# A nanobody against a Planctomycetia carrier domain

A serine at the start of a helix is the landmark of this site, with hydrophobic side chains beside it and charged residues farther along. The target is a carrier domain-containing protein from Planctomycetia, possibly shown here as just one domain, and the binder is a nanobody of 124 residues. Every structure and effect described below is computed, not measured.

Target sequence: MRTTDELLEALGNVVRQTFPDRDFPDSVDLDTRAFGDLGLASIDLVVLAERLDAHFGRRLPFGVFLKGLRDRGAEDLSLGDLVAFLQQHAG

Starting nanobody: QVQLVESVGGLVQPGDSLRLSCAASGPSVEISFWAWFRQVPGKEREFVSHILWEPWINYADSVEGRFTISRDSAKRTVYLQMNTLAPEDTAAYYCAAYSFDDGDDGDYDRYLSWGQGTLVTVSS

Modelled complex:
């Protein structure tokens, strides 16, 4: 079982490795927003999903994750949302 | 496999408008994302716009304020309203559709489908 800090660090590394031409902060926290803070577009979530699958060695249920965001009317997602998702499914 | 069929593009004058559409057929799997890309011959394909749901819509800087993406889930169709067209908008336009199929057997498939492309020419 990975800790919140370990997952957050892994997630940050995956984001930087996936989009190497972009200027991301060296550190991120659970409140960092994918669109508002990191400047990702929602199409980037497709690429990120593939890279997270590769990092964790399994197909992750991102459809469920996205549907959950839609159902609660989310306008962005946080790295905390992704970490919680990874804790539940990547374990 | 979802199949995508784009509307016919066209030849237009600077300042004109054109509306593209792209309809999905085949399996009834829910489409998560729609996107438009474009490609000028000899250059790499570039992002134009995508839509998940409101307000999760993004535009390339070069088209923001001029182009509008929308979707009709009942018709499984995405639209691109292109206003104030300029010669630099000349390109082949491609729609794309992404589906996350979170199947009951734990097999979480992903499907990416592309349209054939449709040429939009804005005279110089």
């Amino acid at each position: 079982m990975r800790t919140t800090d370990e997952l957050l660090e892994a997630l940050g590394n995956v984001v930087r490795q996936t989009f190497p031409d972009r200027d991301f902060p060296d550190s991120v926290d659970l409140d960092t927003r994918a669109f508002g803070d990191l400047g990702l577009a929602s199409i980037d979530l497709v690429v990120l999903a593939e890279r997270l699958d590769a990092h964790f060695g399994r197909r992750l249920p991102f459809g469920v994750f996205l549907k959950g965001l839609r159902d609660r009317g989310a306008e962005d997602l946080s790295l905390g949302d992704l970490v919680a998702f990874l804790q539940q499914h990547a374990g | 496999q979802v199949q995508l069929v784009e509307s016919v593009g066209g030849l237009v004058q600077p300042g004109d408008s054109l509306r593209l559409s792209c309809a999905a057929s085949g399996p009834s799997v829910e489409i998560s994302f729609w996107a438009w890309f474009r490609q000028v011959p000899g250059k790499e394909r570039e992002f134009v716009s995508h839509i998940l749901w409101e307000p999760w819509i993004n535009y390339a800087d070069s088209v923001e304020g001029r182009f509008t993406i929308s979707r009709d889930s009942a018709k499984r169709t995405v639209y691109l309203q292109m206003n104030t067209l300029a010669p630099e908008d000349t390109a082949a336009y491609y729609c794309a559709a992404y589906s996350f199929d979170d199947g009951d057997d734990g097999d979480y498939d992903r499907y990416l489908s592309w349209g054939q492309g449709t040429l939009v020419t804005v005279s110089s």

Residues are numbered sequentially along each chain, not by an antibody scheme, so the serine is target S42. Every swap is in the binder. Each mutant is made from the running best, initially the starting nanobody, and compared with it.

## CDR3 and the charged patch

We begin with R110->T. This CDR3 arginine forms salt bridges with target E50 and D53 and a hydrogen bond to the backbone of L60, while lying near the like charge of R59. Predicted affinity is lower than for the running best. The mutant has no reliable pose, so its contacts cannot be read. Threonine is short and neutral, and presumably cannot stand in for a long cation between acidic side chains.

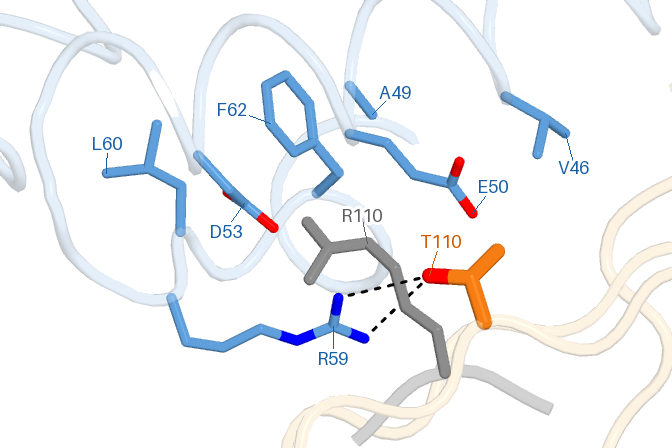
R110->T near target E50, D53, R59 and L60, with the old side chain in gray, the new one in orange and target residues in blue. Dashes in these pictures mark polar contacts in a single prediction; the text goes by what most predictions agree on, which may be fewer bonds.

The next mutant pairs H50->L with R110->I. Binder H50, in CDR2, lies against target A41 and S42 and hydrogen-bonds to the serine's side chain and backbone, while R110 holds the acidic patch. Modelled binding is judged worse, and the placement of the nanobody is uncertain. Both swaps trade polar groups for hydrocarbon, but their shares of the loss cannot be separated.

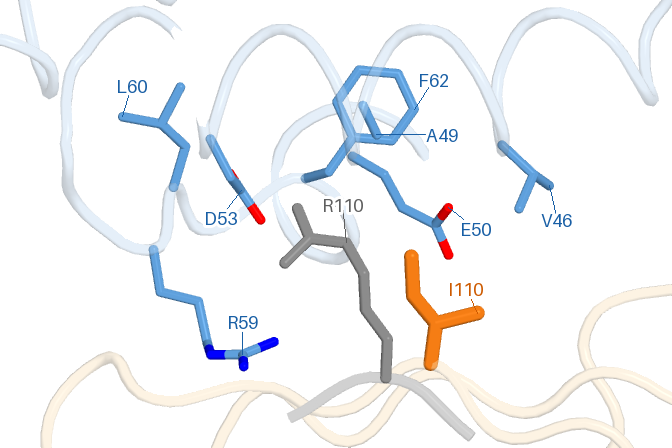
R110->I near target E50, D53, R59 and L60.

Y108->H changes a CDR3 tyrosine that rests on target R59, L60 and P61, with a hydrogen bond from its backbone to R59. The mutant is expected to bind about as well as the running best. The histidine makes no lasting contact, and some polar links elsewhere disappear, including the salt bridge from binder E30 to target R70. The tyrosine's packing therefore seems dispensable.

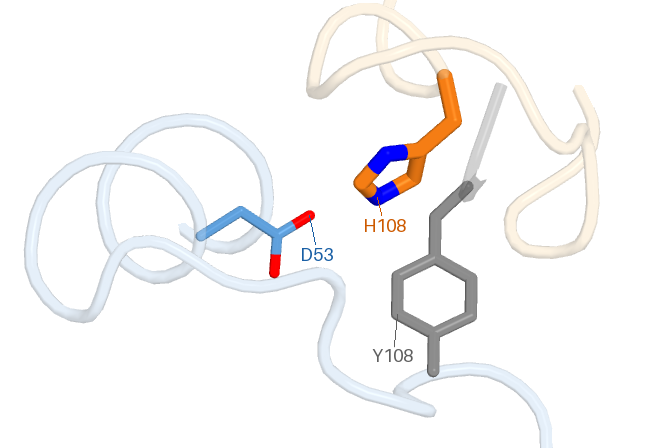
Y108->H with target D53, the old binder overlaid on the new pose.

R110->L replaces the arginine that pairs with target E50 and D53, this time with leucine alone. Predicted affinity falls, and again no dependable pose emerges. With a small polar residue and a larger hydrophobic one faring alike, the likely requirement is arginine's charge, reach and hydrogen bonding.

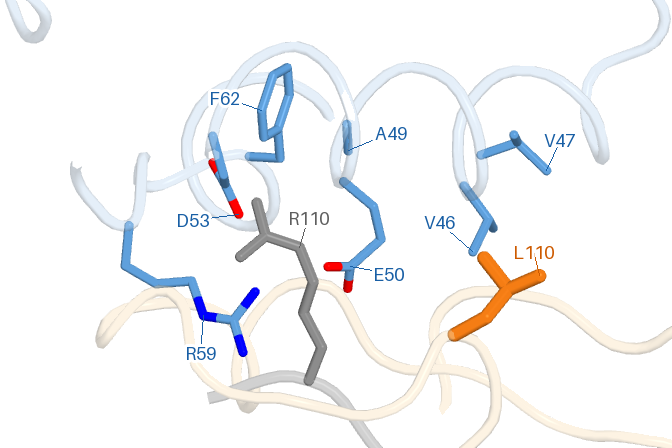
R110->L, overlaid on the earlier design's pose, near target V46, E50, D53 and R59.

F33->Y and Y108->F add a hydroxyl to one ring and take it from another. Binder F33, in CDR1, touches target S42, V46 and L66, and Y108 lies along target residues 59 to 61. Computed binding is worse, with no trustworthy pose to inspect. Since position 108 tolerates histidine, suspicion falls on a hydroxyl pushed against a largely hydrophobic surface at 33, though the pair does not isolate it. The starting nanobody remains the running best.

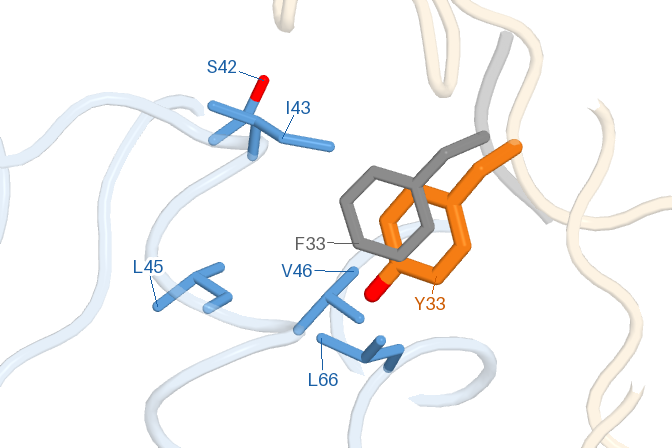
F33->Y among target S42, I43, L45, V46 and L66.

## Around the rim of the site

N58->Q lengthens a CDR2 side chain that only grazes target A41 and S42. The mutant is expected to bind much as before. The glutamine rests on A41 and hydrogen-bonds to the S42 backbone, but binder H50 gives up those same contacts. One residue appears simply to take over from another.

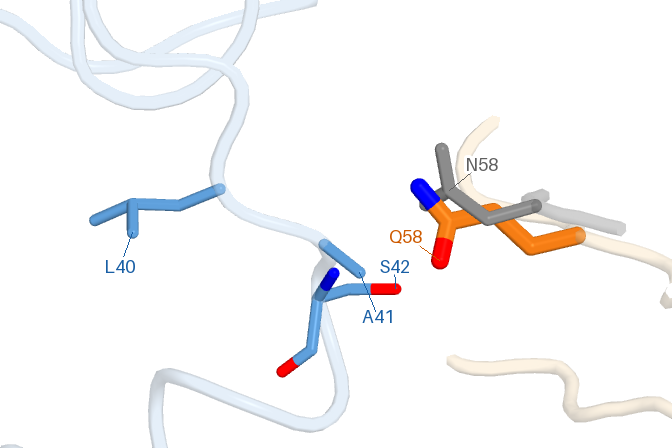
N58->Q beside target L40, A41 and S42.

Y111->D puts an acid in place of a CDR3 tyrosine that has no consistent contact with the target. Predicted affinity is similar. The aspartate also stays clear of the target, which probably explains the tolerance. Elsewhere, binder F100 gains packing on target L45 and V46 while some other contacts lapse.

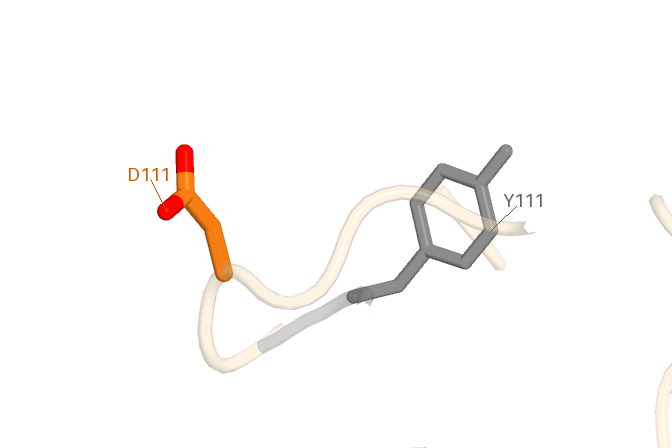
Y111->D, with no target residue near enough to draw.

Now Y98->D comes with Y108->D. In CDR3, Y98 covers target I43 and V46, and Y108 lies on the loop from target R59 to P61. Modelled binding is judged worse, and the complex has no well-defined arrangement. Added negative charge may be unwelcome in an already acidic CDR3 facing target E50 and D53, but either swap could be responsible.

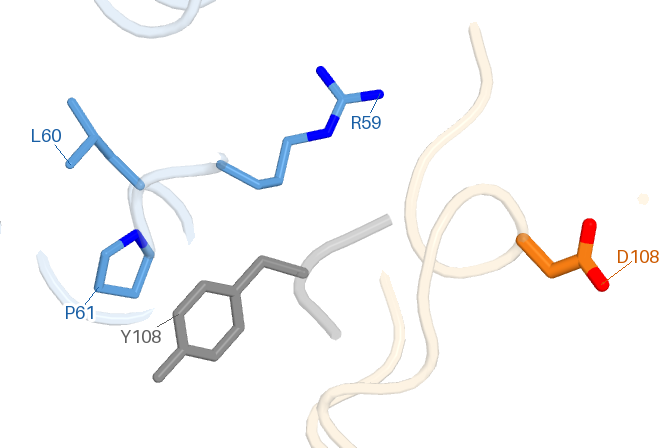
Y108->D, overlaid on the earlier design's pose, beside target R59, L60 and P61.

N58->S and Y108->S shrink the residue that skims target A41 and S42 and the ring that covers target R59 to P61. The mutant is expected to bind about the same. Neither serine keeps a regular contact, suggesting that neither original side chain is essential. Binder R110 also loses its salt bridge with target E50, so that particular link may be expendable while the arginine remains.

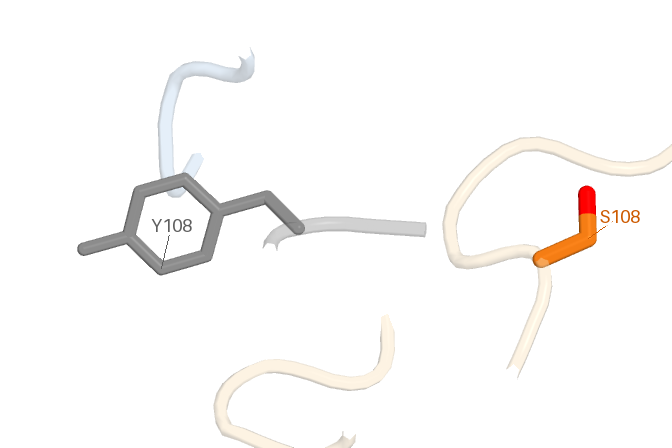
N58->S accompanies Y108->S, which is shown with the old binder overlaid on the new pose and no target residue in range.

P55->Y replaces a CDR2 proline that touches target E75. Predicted affinity is similar to that of the running best. The tyrosine lies against target R70 and G73 and hydrogen-bonds to the R70 backbone, and binder W53 gains contacts with target L66 and K67. Binder D102, however, loses packing on target P61 and V64, so gains at one edge may be offset at another.

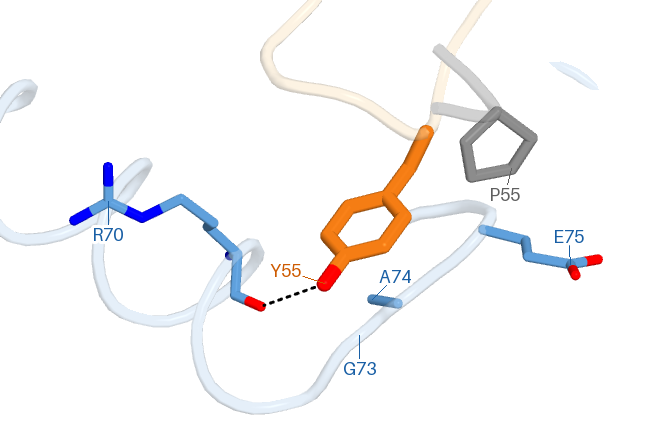
P55->Y near target R70, G73, A74 and E75.

Y108->R puts a positive charge in place of the ring on target R59, L60 and P61. Computed binding is judged equivalent. The arginine only brushes R59, and can probably keep its charge away in solvent. Histidine, serine and arginine have now all been tolerated here, as befits a peripheral position. None of these swaps is carried forward.

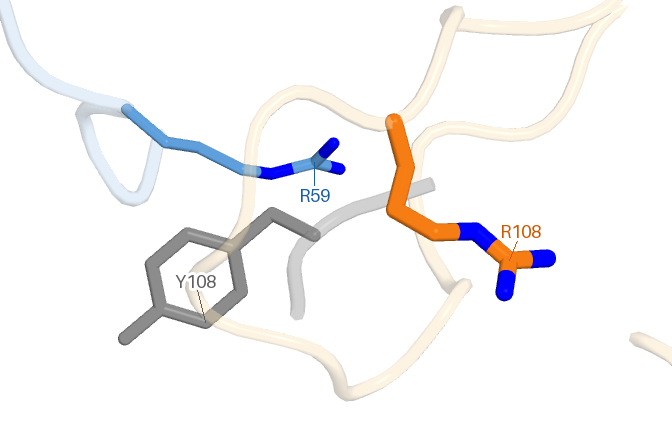
Y108->R near target R59, the old binder overlaid on the new pose.

## CDR1, CDR2 and the hydrophobic surface

F33->L trims the ring that contacts target S42, V46 and L66. The mutant is expected to bind about equally well and is not kept. Of those partners leucine retains only S42, while binder W56 gains target L45 and binder Y98 hydrogen-bonds to target E50. A smaller hydrophobic residue seems adequate, perhaps because its neighbors adjust.

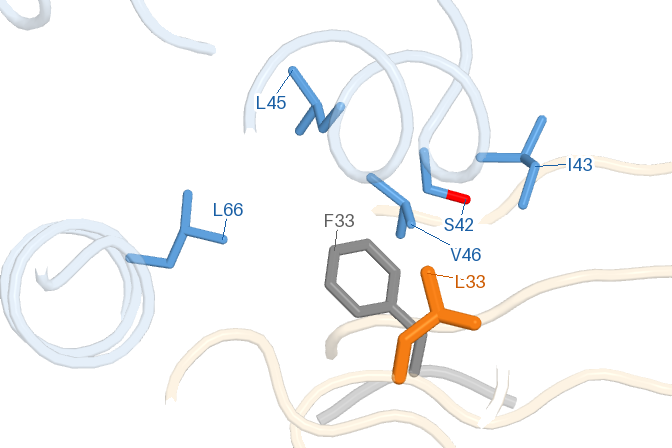
F33->L among target S42, I43, L45, V46 and L66.

L52->F and W56->M change CDR2 together. Binder L52 has no stable target contact. W56 spreads over target F35, L69 and the loop from A74 to L77, hydrogen-bonding to the backbone of A74 and E75. Predicted affinity is far higher, and this mutant becomes the running best.

The new F52 reaches target F35, S42, L45 and L66. M56 stays on target F35, A74, E75 and D76, without the tryptophan's hydrogen bonds. A plausible reading is that the phenyl ring fills unused hydrophobic space while the flexible methionine makes room, although this mutant cannot apportion the credit.

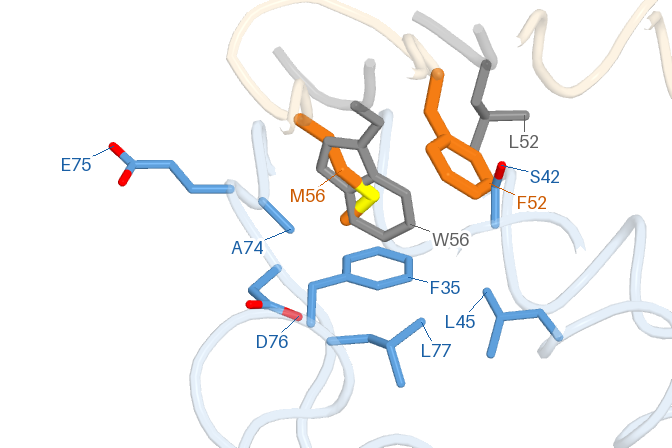
L52->F and W56->M with target F35, S42, L45 and the loop from A74 to L77.

S32->N enlarges a CDR1 residue that lightly touches target L66. Modelled binding is judged worse, so the serine stays. The asparagine sits more closely on L66, and binder P55 gains target G73 and A74. These added contacts do not explain the loss, though pressing a polar amide against leucine may carry a cost in lost hydration.

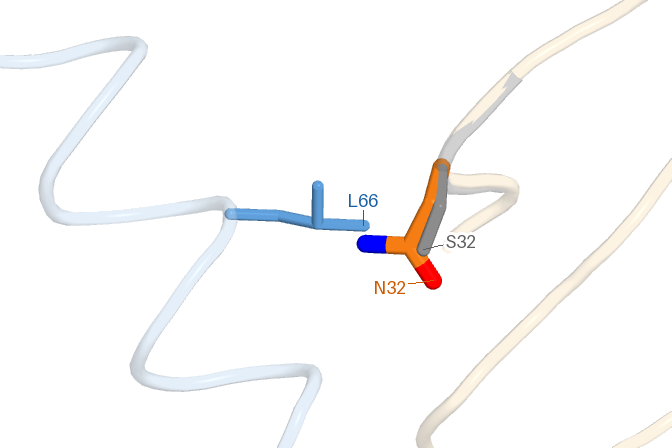
S32->N beside target L66.

## The serine's helix and the flanking loops

Y98->N replaces a tyrosine that, in the running best, lies on target V46. The mutant is expected to bind far better and becomes the running best. The asparagine keeps V46 and adds a hydrogen bond to the backbone of target S42. Binder F33 moves from V46 onto target F35, L45 and L66, while binder H50 loses its bond to the serine side chain.

A compact, neutral amide probably suits the exposed backbone at the start of this helix and lets nearby rings resettle. The earlier aspartate was similar in size, but it was charged and came with a second swap in a different background.

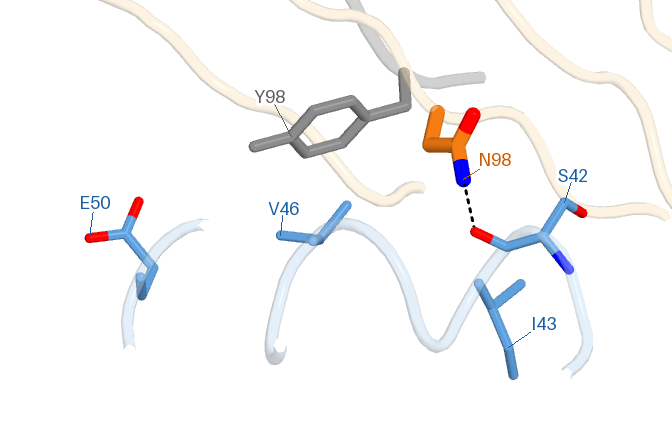
Y98->N near target S42, I43, V46 and E50.

D101->P alters a CDR3 residue that makes no sustained contact with the target. Predicted affinity is higher, and the swap joins the running best. The proline makes no lasting contact either. Binder H50 regains its bond to the S42 side chain and binder R110 settles against target R59, while binder F33 lets go of target L66 and binder N98 of V46. The benefit is presumably indirect: proline may stiffen the loop between binder F100 and D102, and it also removes a negative charge.

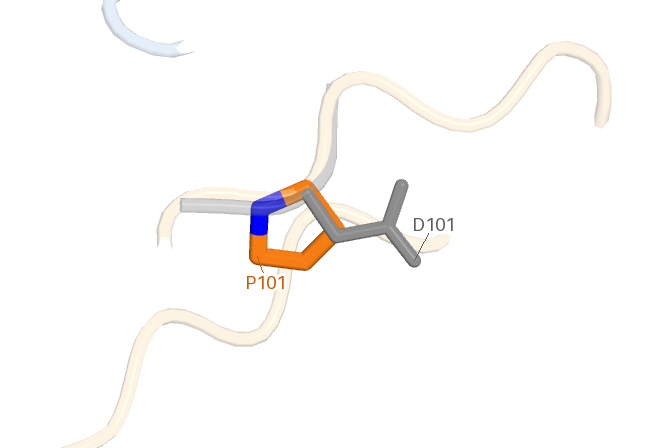
D101->P, with no target residue close enough to appear.

P55->V is combined with Y111->N. By now binder P55 rests on target G73, A74 and E75, and Y111 just reaches target V46. Computed binding is judged far worse, so neither swap is kept. The nanobody shifts on the target, the valine only skims R70, G73 and A74, and the asparagine has no persistent partner. Binder F33 leaves target F35 and L45, and binder F52 leaves target R70.

Both positions tolerated other swaps in the starting nanobody. The remodelled CDR2 may depend more on its proline, but the paired swaps leave that open.

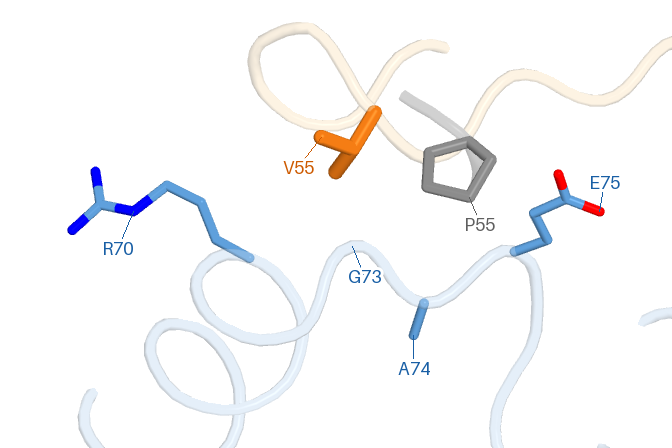
P55->V near target R70, G73, A74 and E75.

M56->W restores the original tryptophan in place of a methionine that touches target F35, L69, A74, E75 and D76. The mutant is expected to bind far worse, and methionine stays. The tryptophan covers much the same surface, trading A74 for L77, without recovering its backbone hydrogen bonds. Again binder F33 loses target F35 and L45, and binder F52 loses target R70. This single swap shows that methionine matters in the present background, probably because the bulky indole disturbs the packing of neighboring rings.

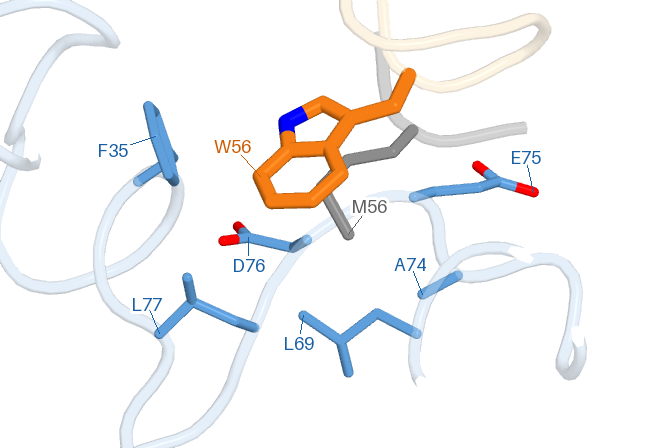
M56->W with target F35, L69 and the loop from A74 to L77.

H50->Q replaces the histidine that contacts target F35, A41 and S42 and hydrogen-bonds to the serine's side chain and backbone. Predicted affinity is similar, and the running best keeps its histidine. Glutamine loses F35 but preserves the packing on A41 and S42 and the hydrogen bonding. That suggests polar groups of the right reach matter more here than a ring.

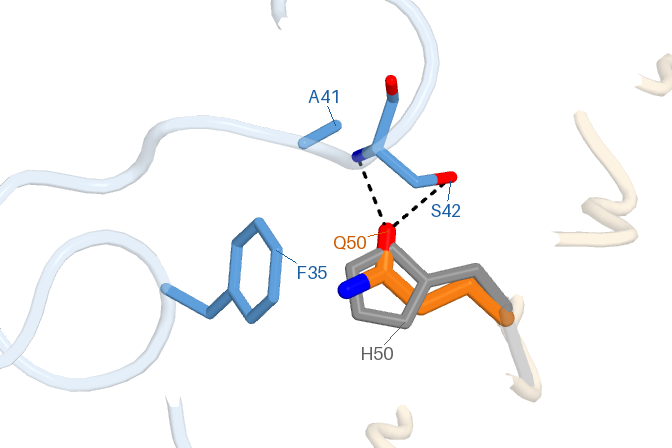
H50->Q beside target F35, A41 and S42.

## The whole interface

The best design overall carries L52->F, W56->M, Y98->N and D101->P. Its interface is modelled with confidence, and it is predicted to bind far better than the starting nanobody.

Final nanobody: QVQLVESVGGLVQPGDSLRLSCAASGPSVEISFWAWFRQVPGKEREFVSHIFWEPMINYADSVEGRFTISRDSAKRTVYLQMNTLAPEDTAAYYCAANSFPDGDDGDYDRYLSWGQGTLVTVSS

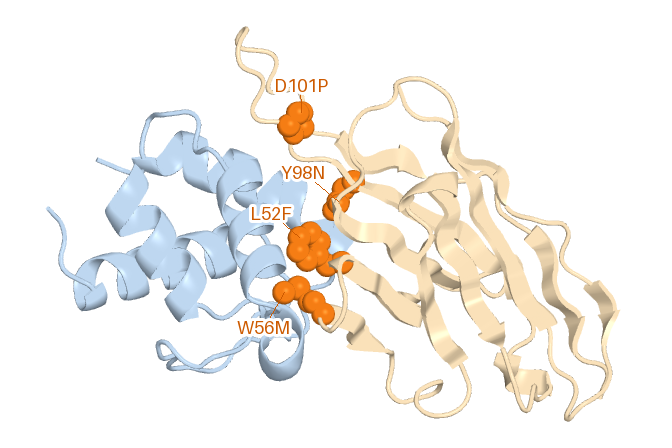
The final complex, with the target in pale blue, the binder in pale orange and the side chains that differ from the start as orange spheres.

The predictions favor a binder that meets target S42 with neutral hydrogen-bonding groups: histidine or glutamine at 50 and asparagine at 98. Over the hydrophobic surface of target F35, L45, L66 and L69, they favor phenylalanine at 52 together with flexible methionine at 56. Binder F33 adjoins them, and leucine served there in the starting background. The acidic patch at target E50 and D53 calls for arginine at 110, and proline at 101 appears to help from outside the contact.

Other contacts are present in the final model but untested by swaps. Binder F100 lies on target L45, V46, F62 and L66, binder D102 bonds to the backbone of target G63 and V64, and binder E30 and W53 meet target R70. Binder F37, L112 and W114 surround target I43.

The predictions argue against short or hydrophobic neutral residues at 110, asparagine at 32, and tryptophan at 56 once its neighbors are remodelled. Leucine at 50, tyrosine at 33, aspartates at 98 and 108, and valine at 55 with asparagine at 111 deserve caution, though each fared poorly only in a pair. Positions 58 and 108 accept several side chains with little predicted change, so extra contact at the rim seems less valuable than a good fit around the serine and its hydrophobic neighbors.